# Shaping a minibinder around a tryptophan

A tryptophan stands out from a helix of the target, an ArsR-type helix-turn-helix protein from Actinomycetota. An 83-residue minibinder starts out nestled against it. All structures and changes in binding here come from computation, not measurement.

Target: MARPATVTDEPVALSDRELVARVFRTLGEARRLSIVEMLLERGEMSQSDLFRELGIPQSRASEHLQCLVWCGFLEVERRGKRLHYRIADPRTKTLLHLAYQFLRENQAAIGSCRTLDALPD

Starting binder: GSAAEERYNRIYRRLARELRRFMDENGVSPEHRELAMKNLKNPFTFLFYGLSDDDDDDGAGFTDEDARRLMRHMRQFVRILMQ

Backbone model:
């Protein structure tokens, strides 16, 4: 018998809770967080400057950029021959500010939590 | 523009027509249509120009597979708007 629903373009209903979780998962990766932080600090960066600053293979950096662009965190624009990136929503800065405030008060707990290491990304 | 810009625009217009057809078939409100159309360009621009490490790339690496991936993304985008 054919397998229904294993590969599908079918609608997927996502609750607000699930959507908020996706927001945190998108930013919950060290390279994507670094990209967002650099752009918040510098406003706008070319793709080549981002790749240089990240110091990881371009193919891996491109995957992170795709995720950030397609999830709506970054805007991309071609200027001349180069792609430039900026933060799409300025509330991203507020979100990170609050996260760092939480970290300041909870660094030891966050750093010692092995349950987090066991969970899937 | 350049040949790359002409190809970019030609493909963009094709994908835009496909997305509009999908939204017509699903009765998408004018407000959600406008939002979906605004959010097509950004992911497309990345796929067309952003995967190459060659600054002079004319988007030659953009494939039908990339277009299908983008359209799956945009259909989900519309479905989320409608739920």
């Amino acid at each position: 018998m054919a397998r229904p629903a294993t590969v599908t373009d079918e609608p997927v209903a996502l609750s607000d809770r699930e959507l908020v979780a996706r927001v945190f998962r998108t930013l919950g990766e060290a390279r994507r967080l670094s990209i967002v932080e650099m752009l918040l600090e510098r406003g706008e960066m070319s793709q080549s400057d981002l790749f240089r600053e990240l110091g990881i293979p371009q193919s891996r950096a491109s995957e992170h950029l795709q995720c950030l662009v397609w999830c709506g965190f970054l805007e991309v624009e071609r200027r001349g021959k180069r792609l430039h990136y900026r933060i799409a929503d300025p509330r991203t800065k507020t979100l990170l500010h609050l996260a760092y405030q939480f970290l300041r008060e909870n660094q030891a707990a966050i750093g010692s939590c092995r349950t987090l290491d066991a969970l899937p990304d | 523009g350049s040949a790359a810009e002409e190809r970019y625009n030609r493909i963009y217009r094709r994908l835009a027509r496909e997305l509009r057809r999908f939204m017509d078939e699903n009765g998408v409100s004018p407000e959600h249509r406008e939002l979906a159309m605004k959010n097509l360009k950004n992911p497309f621009t990345f796929l067309f120009y952003g995967l190459s490490d060659d600054d002079d790339d004319d988007g030659a690496g953009f494939t039908d597979e990339d277009a299908r991936r983008l359209m799956r993304h945009m259909r989900q985008f519309v479905r989320i708007l409608m739920q």

Each round mutates the best design so far and is judged against it.

## The target's strands and tryptophan

Problem 1. What follows from Y to F at position 49, in binder helix 2?

Solution. The mutation is predicted to be tolerated. Both rings lie against target R78 and L83, so the hydroxyl seems dispensable. The starting design stays.

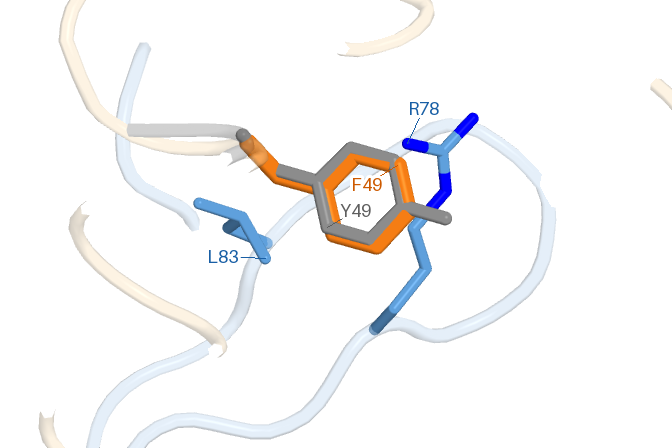
Y to F at position 49 beside target R78 and L83, with the old side chain gray, the new one orange and target residues blue. Only one of the repeated predictions is pictured each time, with dashes for its possible hydrogen bonds; only those that persist from model to model count as bonds in the text.

Problem 2. How do N to D at position 42 and P to A at position 43 fare in that helix?

Solution. The pair is predicted to be damaging. Binder A43 still touches target W70, but D42 keeps only one of two hydrogen bonds to the target backbone, holding V76 and losing L74. Neither mutation can be blamed individually.

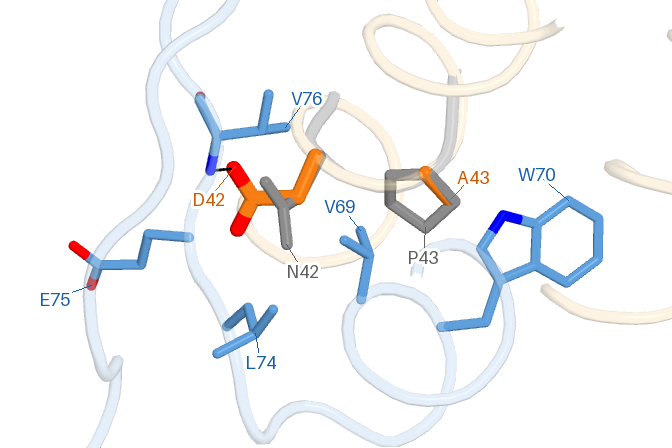
Mutations at positions 42 and 43 near target W70, L74 and V76.

## The binder's loop and flanking helices

Problem 3. What does D to G at position 53, in the loop, do?

Solution. It is predicted to be advantageous. Aspartate rested against target Q58, whereas glycine's backbone hydrogen-bonds to Q47 and Q58. Binder L51 gains a bond to target S62, and binder S52 and D54 gain bonds to Q58. Glycine's flexibility probably lets the loop settle closer. This becomes the best design so far.

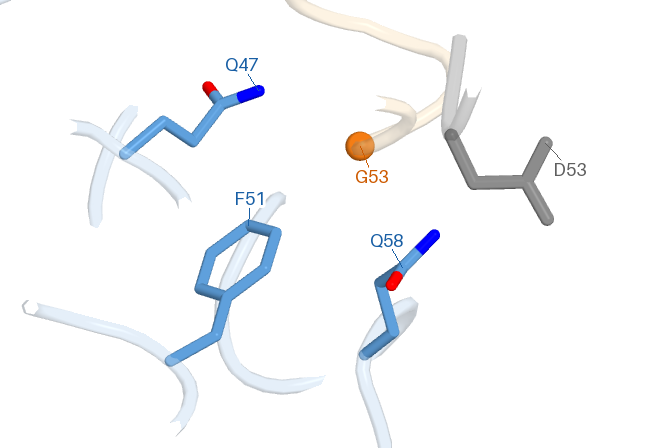
D to G at position 53 near target Q47 and Q58, with the old binder laid onto the new pose.

Problem 4. What about L to W at position 70, in binder helix 3?

Solution. This is predicted to be severely damaging. Leucine sat against the target's W70, and the variant has no reliable modelled placement. A second bulky ring may not fit.

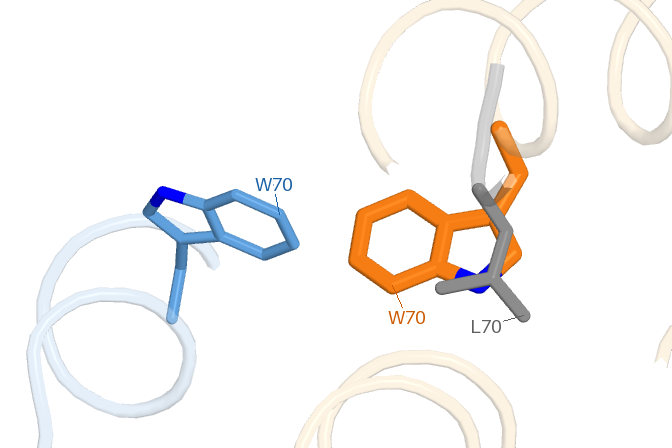
L to W at binder position 70 beside target W70.

Problem 5. How does L to M at position 51, in helix 2, fare?

Solution. It is predicted to be highly damaging. Leucine's backbone bonded to target S62, and with methionine no convincing complex emerges. A backbone contact does not explain this side-chain preference.

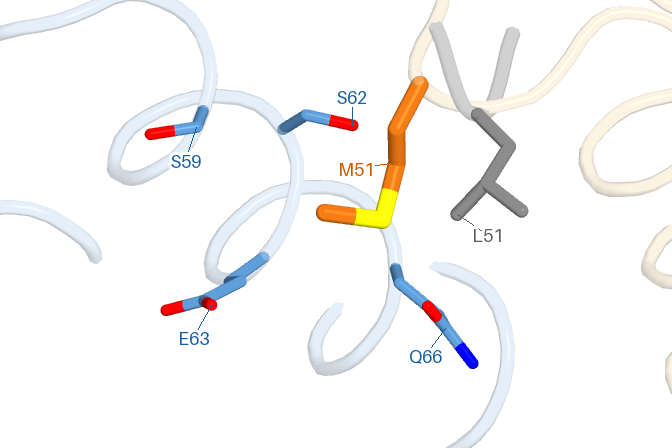
L to M at position 51 near target S62 and Q66, with the variant laid onto the earlier pose.

Problem 6. What comes of P to M at position 43 with Y to D at position 49?

Solution. Together they are predicted to be very damaging. Binder M43 still meets target W70. Binder Y49 had by now formed a hydrogen bond to target R78, which aspartate replaces with a salt bridge. That may not make up for the ring, and both loop bonds from binder S52 and D54 to target Q58 disappear.

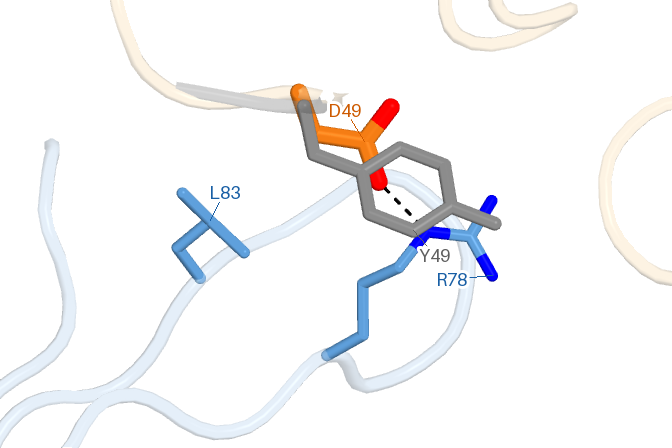
Y to D at position 49 beside target R78 and L83.

Problem 7. What about D to Y at position 57 in the loop, with H to I at position 73 in helix 3?

Solution. The combination is predicted to be severely damaging. Binder Y57 keeps the backbone bond to target R78, and I73 touches target W70 as histidine did. Binder L47 loses W70, however, which hints at disturbed packing around the tryptophan.

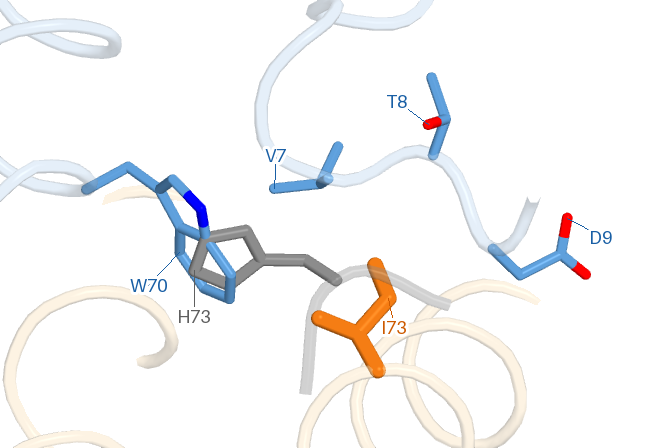
H to I at position 73 near target D9 and W70.

Problem 8. How do N to Q at position 42 and D to E at position 55 fare?

Solution. Lengthening both is predicted to be damaging. Binder E55, in the loop, retains the salt bridge to target R82, while Q42 loses the bond to target L74. The extra reach may spoil the fit at either site.

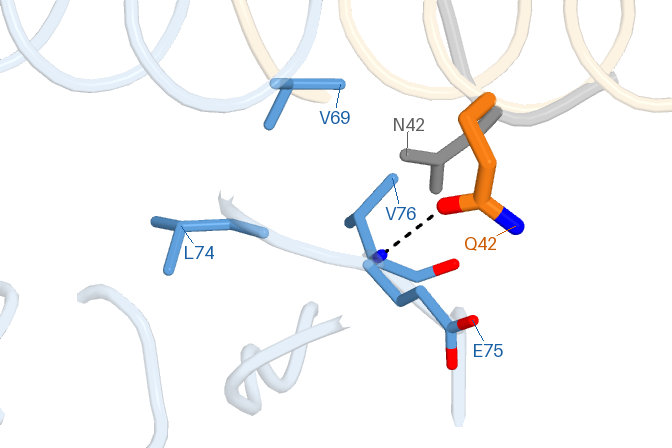
N to Q at position 42 beside target L74, E75 and V76.

Problem 9. What follows from F to V at position 46 and R to K at position 75?

Solution. These mutations are predicted to be damaging. Binder F46, in helix 2, reached target L65, Q66, V69 and Y85. Valine misses L65, possibly leaving a gap. In helix 3, binder K75 loses arginine's salt bridge to target D9.

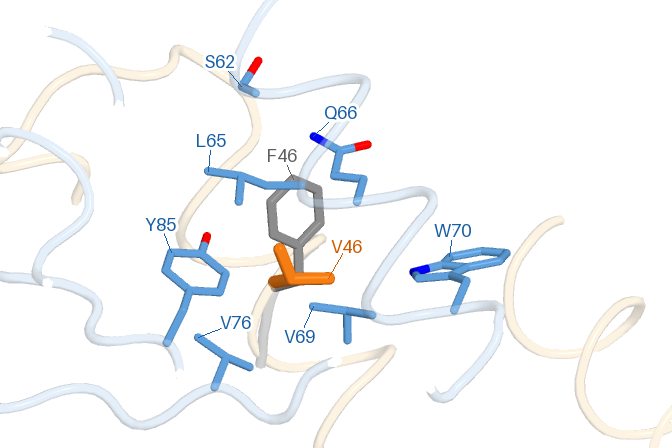
F to V at position 46 among target L65, Q66, V69 and Y85.

## The target's N-terminal loop and strand edge

Problem 10. What do R to H at position 75 and R to M at position 79 do?

Solution. They are predicted to be strongly damaging. Both arginines paired with target D9, and binder R79 also touched target P11. Neither replacement makes a lasting contact, which probably loosens this end of helix 3.

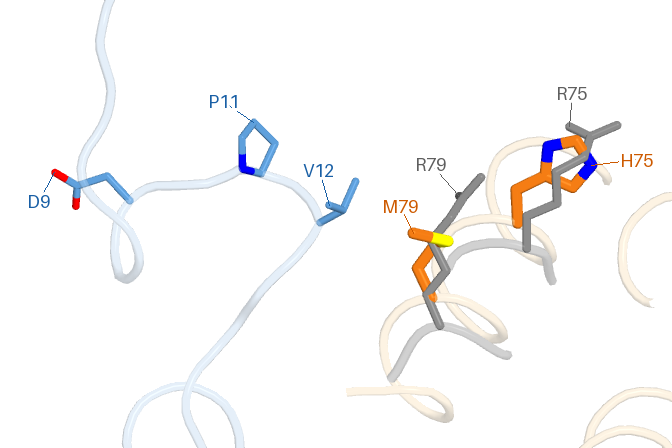
Mutations at positions 75 and 79 near target D9, P11 and V12.

Problem 11. What about N to F at position 42 with Y to E at position 49?

Solution. This pair is predicted to be highly damaging, leaving no dependable modelled complex. Phenylalanine cannot supply asparagine's hydrogen bonds to the target strand, and glutamate removes the ring beside target R78 and L83. Either could matter.

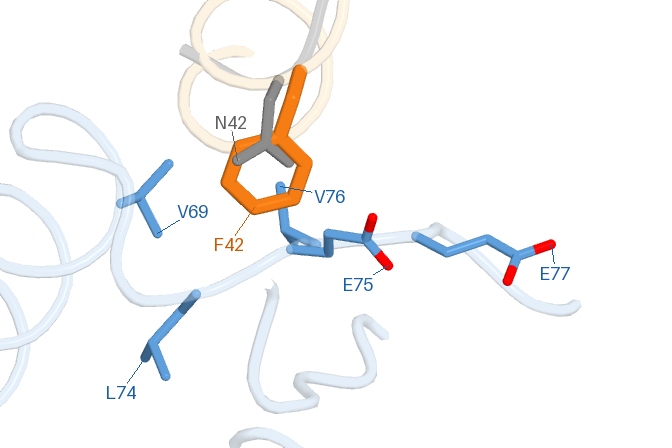
N to F at position 42 near target L74 and V76, with the variant laid onto the earlier pose.

Problem 12. How does Q to Y at position 83, the binder's last residue, fare?

Solution. It is predicted to be damaging. Glutamine hydrogen-bonded to the backbone of target L14, while tyrosine only leans on A13, apparently a poor exchange.

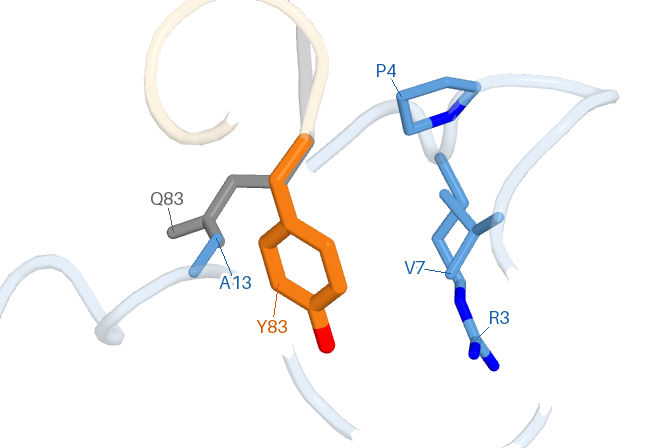
Q to Y at position 83 near target V7 and A13, with the old binder laid onto the new pose.

## Around the rim

Problem 13. What does D to N at position 54, in the loop, do?

Solution. The change is predicted to be tolerated. Asparagine gives up the bond to target Q58 and merely grazes Q47. Both salt bridges to target D9 also vanish, so these contacts seem expendable here. The mutation is not kept.

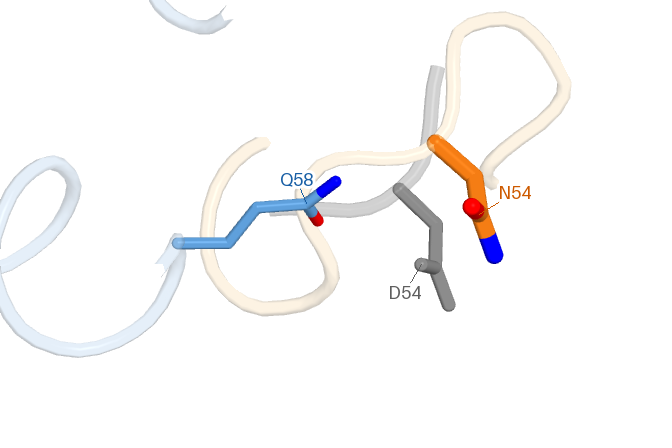
D to N at position 54 beside target Q58.

Problem 14. What about D to R at position 54 with R to M at position 72?

Solution. These are predicted to be tolerated, but are not carried forward. Binder R54 also only brushes target Q47. In helix 3, binder M72 rests on target D9, where arginine hardly reached T8. Both positions appear permissive.

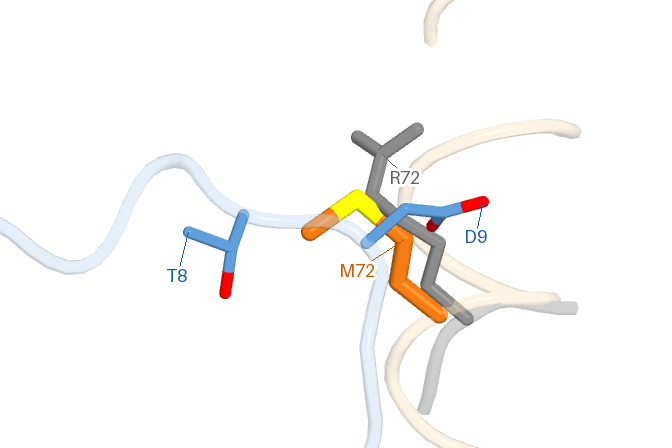
R to M at position 72 near target T8 and D9.

Problem 15. How does P to V at position 43 fare?

Solution. Valine is predicted to be neutral. It covers target W70 as proline did, suggesting that another compact nonpolar side chain suffices. Proline stays.

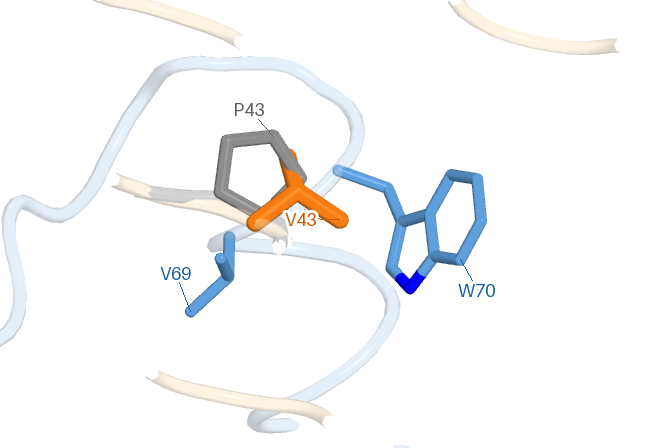
P to V at position 43 beside target V69 and W70.

Problem 16. What comes of N to D at position 42 with R to Y at position 79?

Solution. The pair is predicted to be advantageous and is kept. Binder D42 loses its strand hydrogen bonds and rests on target V76. Binder Y79 trades the D9 salt bridge for packing across target P11, V12 and A13, and binder I80 regains target L14. A broad ring plausibly suits this nonpolar stretch, where methionine found no hold, though neither mutation is tested alone.

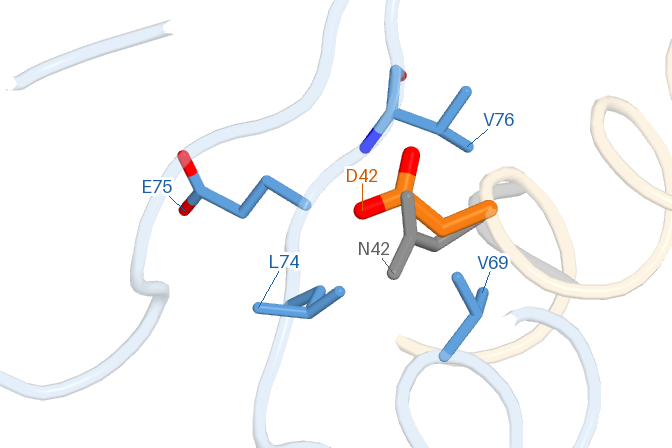
N to D at position 42 near target L74, E75 and V76.

## What this target wants

The best design overall carries D42, G53 and Y79. It is predicted to bind far better than the start, with a confidently modelled interface.

Final binder: GSAAEERYNRIYRRLARELRRFMDENGVSPEHRELAMKNLKDPFTFLFYGLSGDDDDDGAGFTDEDARRLMRHMRQFVYILMQ

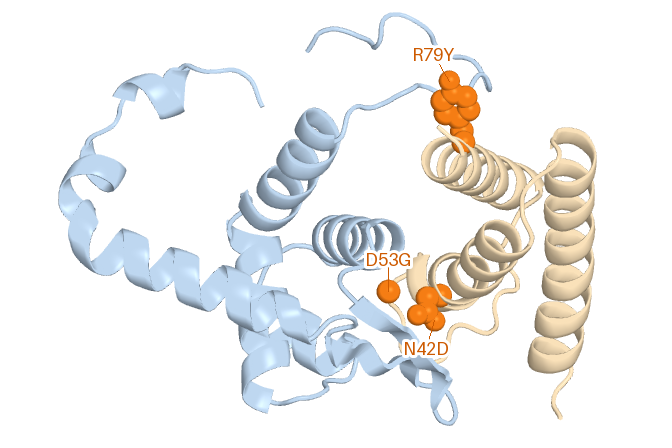
The final complex, with the target pale blue, the binder pale orange and side chains differing from the start as orange spheres.

The predictions favor surrounding target W70 with binder L47, L70, H73 and a compact residue at 43. They favor rings at binder 46, against the target's helix, and at 49, against R78 and L83. The loop does best with glycine at 53, preceded by L51. Along the target's N-terminal loop, they favor binder Y79, seen alongside D42, and the hydrogen-bonding Q83. Binder 54 and 72 appear flexible in their choice of side chain.

Avoid tryptophan at binder 70, methionine at 51 and tyrosine at 83. On the weaker evidence of paired mutations, also avoid larger residues at 42, a smaller one at 46, acids at 49 and replacing both arginines at 75 and 79 with residues that make no contact.